The site on this target, a gene transfer agent family protein from Aurantimonadaceae, poses a problem of mixed chemistry. Hydrophobic helical surface lies beside a series of acidic side chains, so a nanobody must cover greasy ground while accommodating charges that are costly to strip of water. Every structure here is computed, and every effect on binding is a model's judgment of the interface rather than a measurement.

Target sequence: MNPVRQFFGDAERDFALSETLVVEIERKAGVGIGSFWKRLMSGDYFLADPFEVVRLALVGGGTDPQEAKALVETYARPRPVQETVLLALEILGTFLVGVDSEEAGA

Starting nanobody: QVQLVESGGGLVQAGGSLRLSCAASGRSSSRLAIGWFRQAPGKERDIVAAIRLGDGKTYYADSVKGRFTISRDNAKNTVYLQMNSLKPEDTAVYYCNALLLFKGQFFQIGSWGQGTQVTVSS

Predicted starting complex, target first:
């Protein structure tokens, strides 16, 4: 598991997807995860798309589901959606492509 | 989508210099990079240089290494391509675009703009 860790709202947070969470994204979006990632990159996404990725990834990173929902409502939804799209793309790319194992601080 | 605007092209003699500018709006992430590309008539659009916005790490195509320098000005949200020792082979339309970097692979996330023409005369 390769969590994305970054400051979100008021604290450093872990964002991680699992196979089960990705299947949940697919179920809610009605498309396969490859198509979902492509529509986020191309700008053809539905408004819910970036927010659901971030919410589910907070859960996958260890945040309680009710708290994950509250964090998204408080710190993501009031801001320009492009900020959440970039985070969602980083989370999905980390799961789908991976990251270098030789990153600094390892 | 990230919006990018190219400028700074023109006509210059071989051996000369130009600086291209790429104005970007939006927030950076640790994986976000800005890349410069070029396309000569009848050829594919090829990456020239890229800079990762999180840490400033740079990447160059072999054909421009040592002659071109990519840099950024965070205060102006602008990425520059300084092109020195220009050759007729550098003649092309130059474009900038937004990329995400995963395991050394670039994934395009922006739209192509109009580009800026660079013409190097002998």
């Amino acid at each position: 598991m390769n969590p994305v860790r970054q400051f979100f709202g008021d604290a450093e947070r872990d964002f991680a997807l699992s196979e089960t969470l990705v299947v949940e994204i697919e179920r809610k979006a009605g498309v396969g995860i490859g198509s979902f990632w492509k529509r986020l990159m191309s700008g053809d996404y539905f408004l819910a798309d970036p927010f659901e990725v971030v919410r589910l990834a907070l859960v996958g990173g260890g945040t309680d589901p009710q708290e994950a929902k509250a964090l998204v409502e408080t710190y993501a939804r009031p801001r320009p959606v492009q900020e959440t799209v970039l985070l969602a793309l980083e989370i999905l790319g980390t799961f789908l492509v991976g990251v270098d194992s030789e990153e600094a601080g390892a | 989508q990230v919006q990018l605007v190219e400028s700074g092209g023109g006509l210059v003699q071989a051996g000369g210099s130009l600086r291209l500018s790429c104005a970007a709006s939006g927030r950076s992430s640790s994986r976000l990079a800005i890349g410069w590309f070029r396309q000569a008539p009848g050829k594919e659009r090829d990456i020239v240089a890229a800079i990762r916005l999180g840490d400033g790490k740079t990447y160059y195509a072999d054909s421009v290494k040592g002659r071109f320098t990519i840099s950024r000005d965070n205060a102006k949200n602008t990425v520059y391509l300084q092109m020195n020792s220009l050759k007729p082979e550098d003649t092309a339309v130059y474009y900038c675009n937004a990329l995400l970097l995963f395991k050394g692979q670039f994934f395009q996330i922006g739209s192509w703009g109009q580009g800026t023409q660079v013409t190097v005369s002998s």

Numbering is sequential along each chain, and three-letter names denote target residues unless marked as the binder's. Initially, the binder's CDR1 loop faces Glu83, Glu90 and Glu103, while CDR3 covers Trp37, Met41 and the stretch from Leu89 to Val99. Each trial modifies the best design so far and is compared with it; swaps carry forward only where stated.

## Trial 1

The swap is arginine 27 to proline, in CDR1. The arginine forms a salt bridge with Glu83 but lies near the like-charged Arg79. The result is probably a better binder, and proline is kept. Its ring rests against Gln82 and Glu83, and binder Leu100 gains Leu86 and Glu90. Relief of repulsion and a stiffer loop may outweigh the lost salt bridge.

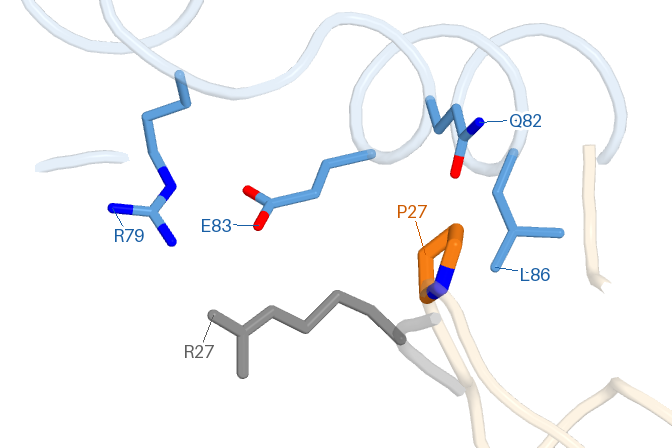
Arginine 27 to proline beside Arg79, Gln82 and Glu83, with the old side chain gray, the new one orange and target residues blue. Throughout, dashed lines are the polar contacts of just the one model drawn; some don't hold up in repeat predictions, and the text doesn't count them.

## Trial 2

CDR3 receives leucine 101 to serine, phenylalanine 102 to tyrosine, phenylalanine 107 to valine and glycine 110 to methionine. The leucine touches Glu103, and the phenylalanines cover Val97 and its surroundings. Carrying these swaps, the binder is predicted to attach less firmly. The pose shifts and serine hydrogen-bonds to Asp100, but tyrosine leaves Gly93 and Thr94 while valine misses Trp37 and Met41, suggesting poorer hydrophobic cover.

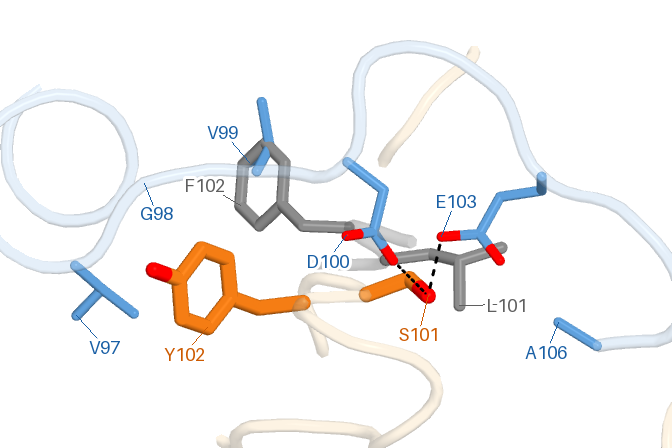
Phenylalanine 102 to tyrosine and leucine 101 to serine near Val97 and Asp100, with the old binder laid onto the new pose.

## Trial 3

The swaps are serine 29 to asparagine, leucine 32 to aspartate, phenylalanine 102 to aspartate and glycine 104 to leucine. The old residues respectively bond to Glu90, graze Leu86, cover Gly93 and Val97, and bond to Glu103. Modeling suggests a large loss of affinity. No reliable placement emerges, possibly because new carboxylates face hydrophobic and acidic surface.

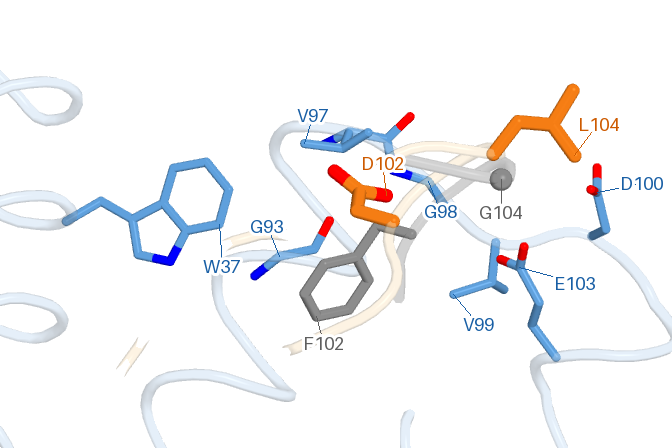
Phenylalanine 102 to aspartate and glycine 104 to leucine near Val97 and Glu103, with the variant laid onto the earlier pose.

## Trial 4

This trial combines serine 30 to asparagine, arginine 31 to lysine, leucine 32 to valine and isoleucine 109 to serine. The arginine engages Glu90 and Glu103, and the isoleucine lies against Met41 and Leu89. With these installed, the binder is expected to prove far inferior. Lysine pairs with Glu90 in a shifted pose, but serine 109 hardly reaches Met41, so lost hydrophobic bulk may contribute.

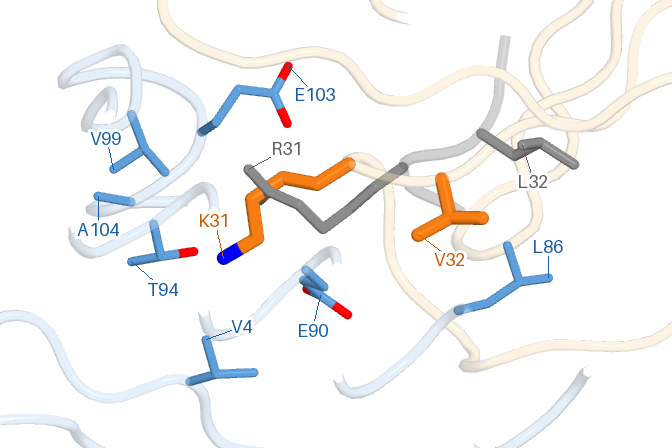
Arginine 31 to lysine and leucine 32 to valine near Leu86, Glu90 and Glu103.

## Trial 5

Modeled here are serine 30 to valine, arginine 31 to isoleucine, leucine 101 to phenylalanine and phenylalanine 102 to methionine, at positions facing Ala106, Glu90, Glu103 and Val97. They appear to impair predicted binding severely. The model cannot settle on an arrangement; removing a positive charge from among the glutamates is one plausible cause.

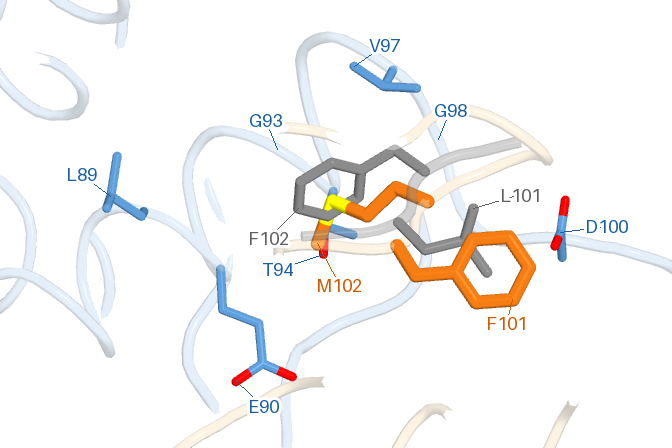
Phenylalanine 102 to methionine and leucine 101 to phenylalanine near Glu90, Gly93 and Val97.

## Trial 6

The swaps are serine 28 to alanine, leucine 101 to isoleucine, lysine 103 to tryptophan and glycine 110 to methionine. The lysine lies along Val97 to Val99 and pairs with Asp100, the leucine touches Glu103, and the others make marginal contact. This is probably a much worse binder. Tryptophan reaches Gly98 and Val99 but cannot form the salt bridge, and binder Ile109 loses Leu89, so the disturbance seems to spread.

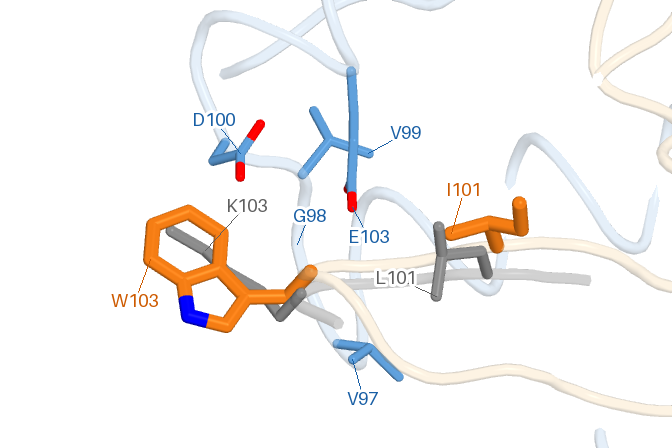
Lysine 103 to tryptophan and leucine 101 to isoleucine near Val99, Asp100 and Glu103.

## Trial 7

CDR3 takes lysine 103 to tyrosine, phenylalanine 107 to leucine, glutamine 108 to phenylalanine and isoleucine 109 to valine. Besides the lysine at Asp100, these residues all meet Met41, the glutamine only faintly. So altered, the binder should attach far less firmly in the model. Tyrosine forfeits the salt bridge, leucine loses Val97, and valine trades Met41 and Leu89 for Leu86. Both charge and fit may suffer.

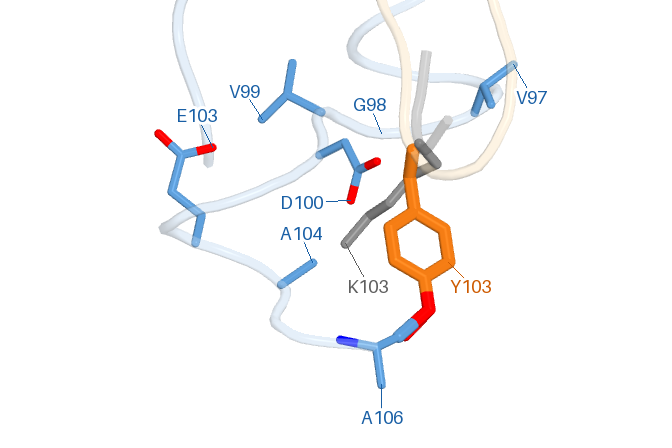
Lysine 103 to tyrosine beside Gly98, Val99 and Asp100.

## Trial 8

The swaps are proline 27 to isoleucine, arginine 52 to lysine in CDR2, isoleucine 109 to histidine and glycine 110 to isoleucine. The proline touches Gln82 and Glu83, the arginine Ala106, and the last two lie by Met41. Modeling suggests that affinity falls sharply. No dependable complex is found, though polar histidine plausibly suits Met41 and Leu89 poorly.

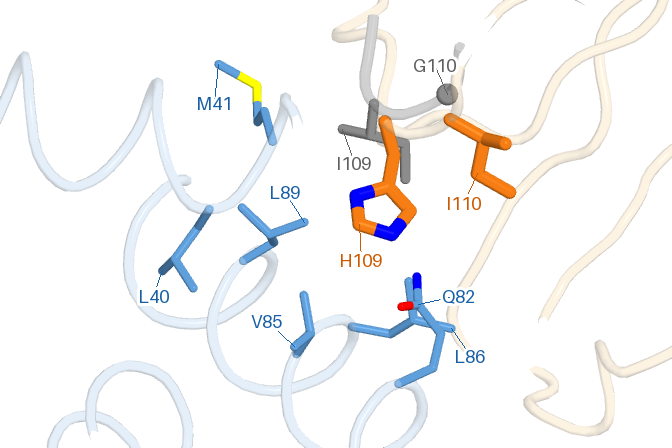
Isoleucine 109 to histidine and glycine 110 to isoleucine near Met41, Leu86 and Leu89.

## Trial 9

This trial combines serine 30 to arginine, leucine 100 to methionine, lysine 103 to arginine and glutamine 108 to leucine. The serine grazes Ala106, the leucine touches Leu86, Leu89 and Glu90, the lysine pairs with Asp100, and the glutamine brushes Met41. With these in place, the binder is predicted to be superior, and all four are kept.

Arginine 30 hydrogen-bonds to the Ala106 backbone, methionine retains both target leucines, and arginine 103 still follows Val97 to Val99, although without the salt bridge. Leucine 108 remains peripheral. Added positive charge may suit this acidic site, but no single swap can be credited.

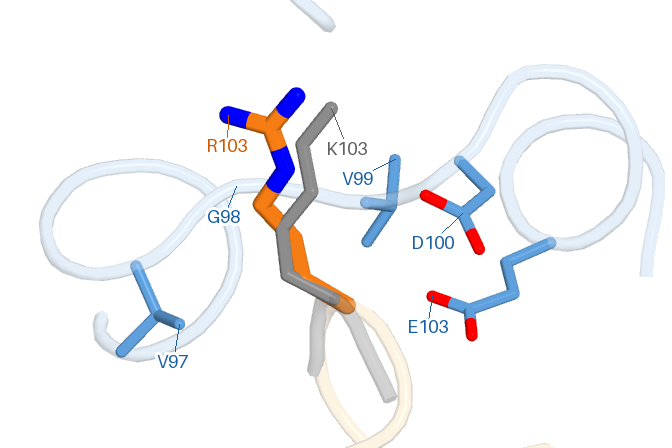
Lysine 103 to arginine beside Val97, Gly98, Val99 and Asp100.

## Trial 10

Modeled next are arginine 30 to serine, methionine 100 to leucine, leucine 101 to glutamate and phenylalanine 102 to leucine. The old residues respectively contact Ala106, Leu86 and Leu89, Glu103 (lightly), and the helix around Gly93. The set appears to weaken computed binding. The Ala106 bond disappears, leucine 102 misses Glu90 and Thr94, and the new glutamate approaches Glu103, probably adding repulsion.

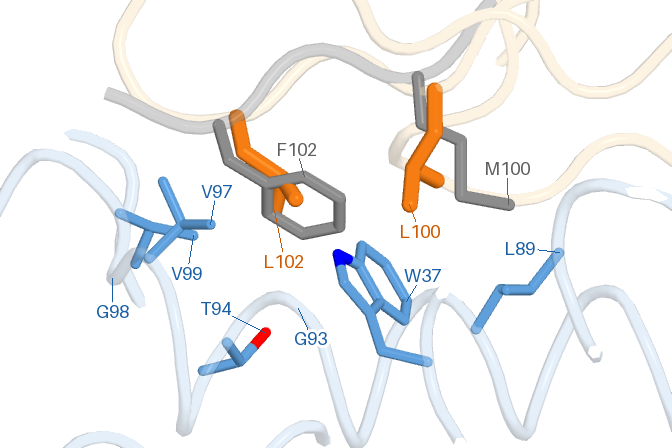
Phenylalanine 102 to leucine and methionine 100 to leucine near Trp37, Leu89 and Val97.

## Trial 11

The swaps are serine 29 to alanine, arginine 31 to glycine, leucine 101 to isoleucine and phenylalanine 102 to histidine. The serine bonds to Glu90, the arginine pairs with Glu103 near the leucine, and the phenylalanine covers Gly93. The result is probably a far poorer binder. Its position is unresolved, perhaps because polar anchors and hydrophobic cover are lost together.

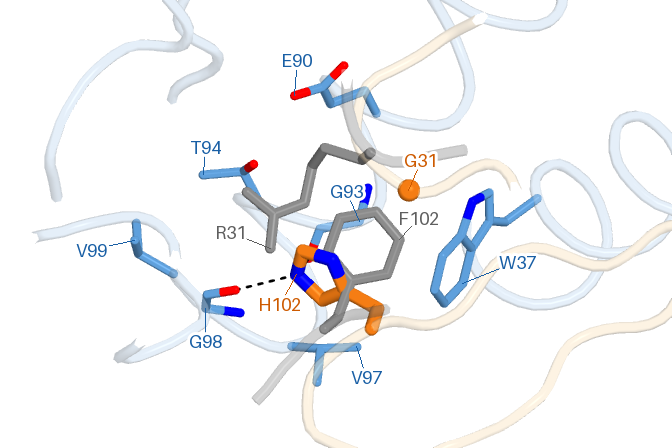
Phenylalanine 102 to histidine and arginine 31 to glycine near Glu90, Gly93 and Val97.

## Trial 12

The only swap is phenylalanine 102 to tyrosine, at the ring lying against Glu90, Gly93, Thr94 and Val97. Carrying it, the binder is expected to attach much less firmly. Tyrosine hydrogen-bonds to the backbone of Leu89 and Glu90, but loses Thr94, while binder Arg31 and Gly104 lose hydrogen bonds to Glu103. Glycine leaves a shallow hollow on a helix, and this one seems to suit a plain ring, with little room for a hydroxyl.

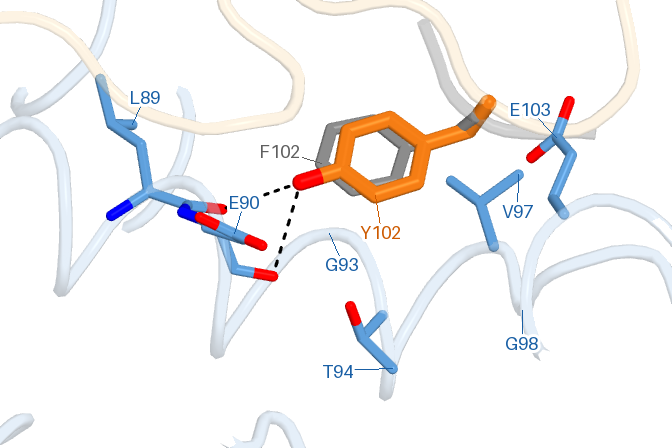
Phenylalanine 102 to tyrosine beside Leu89, Glu90, Gly93 and Val97.

## Trial 13

Glycine 104 to phenylalanine alters a residue whose backbone bonds to Glu103. Modeling suggests that the binder loses affinity. The ring only brushes Asp100, and hydrogen bonds to Glu103 vanish from binder positions 31, 103 and 104, although binder Arg52 gains a salt bridge there. Glycine probably permits a loop shape that bulkier residues disfavor.

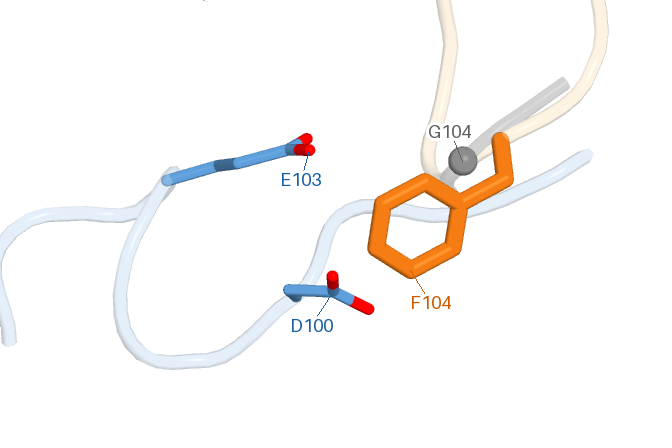
Glycine 104 to phenylalanine near Asp100 and Glu103.

## Trial 14

Arginine 31 to glutamate reverses a charge that pairs with Glu103 and lies against Glu90 and Val99. With glutamate installed, the binder is predicted to be greatly inferior. The carboxylate sits close to Glu90, the pose shifts, and CDR3 loses its backbone bonds to Glu103. Repulsion in place of attraction is the likely reason.

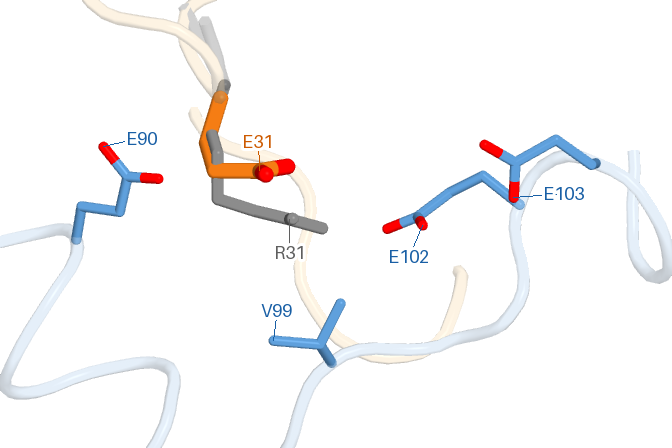
Arginine 31 to glutamate among Glu90, Val99 and Glu103.

## Trial 15

Modeled together are proline 27 to phenylalanine, serine 29 to alanine, arginine 52 to lysine and phenylalanine 102 to alanine. The proline and serine engage the helix from Gln82 to Glu90, the arginine skims Glu103 and Ala106, and the phenylalanine covers Gly93. Predicted binding appears heavily impaired. No trustworthy placement results, and the missing ring at 102 is a plausible contributor.

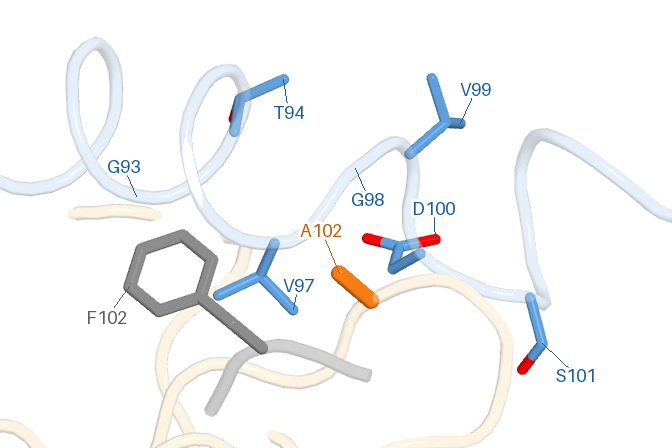
Phenylalanine 102 to alanine near Gly93, Thr94 and Val97.

## Trial 16

Proline 27 to arginine restores the starting residue where the ring meets Gln82, Glu83 and Leu86. This is probably a worse binder. Arginine only grazes Glu83 and Leu86 and forms no salt bridge, supporting the inference that compact proline fits here more closely.

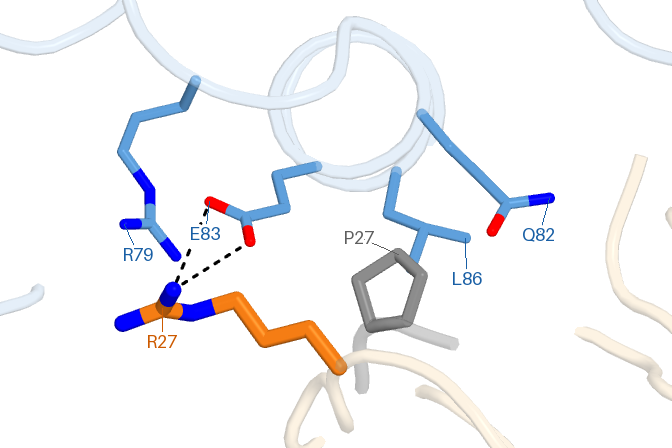
Proline 27 to arginine beside Arg79, Gln82, Glu83 and Leu86.

## What the target wants

The best design overall is that of trial 9, whose binder residues Pro27, Arg30, Met100, Arg103 and Leu108 differ from the start. It is predicted to bind far better than the starting nanobody, with a confidently modeled interface.

Final sequence: QVQLVESGGGLVQAGGSLRLSCAASGPSSRRLAIGWFRQAPGKERDIVAAIRLGDGKTYYADSVKGRFTISRDNAKNTVYLQMNSLKPEDTAVYYCNALMLFRGQFFLIGSWGQGTQVTVSS

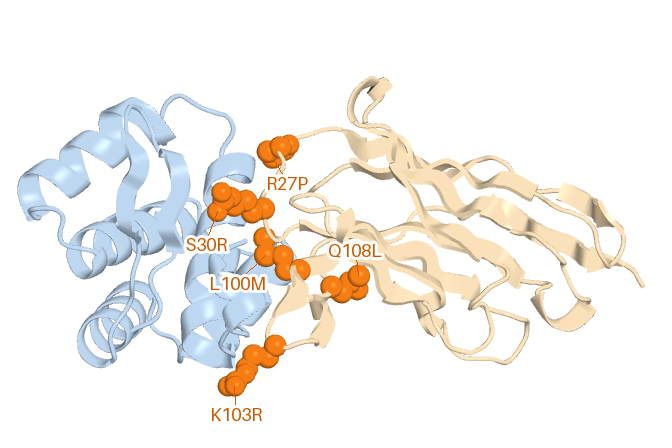
The final complex, with the target pale blue, the binder pale orange and side chains that differ from the start as orange spheres.

The predictions favor a hydrophobic CDR3 center: phenylalanine 102 over Gly93, Thr94 and Val97, phenylalanine 107 against Trp37 and Met41, and isoleucine 109 and methionine 100 around Leu89. Around it they favor proline 27 against the helix, serine 29 bonding to Glu90, arginine 31 pairing with Glu103, and glycine 104 offering its backbone to the same glutamate. Arginines at 30 and 103 appear well suited to the rim.

Single swaps give the firmest evidence, arguing against arginine at 27, negative charge at 31, a hydroxyl on the ring at 102 and bulk at 104. Combined swaps suggest, less securely, avoiding aromatics at 103 and smaller or polar side chains at 107 and 109.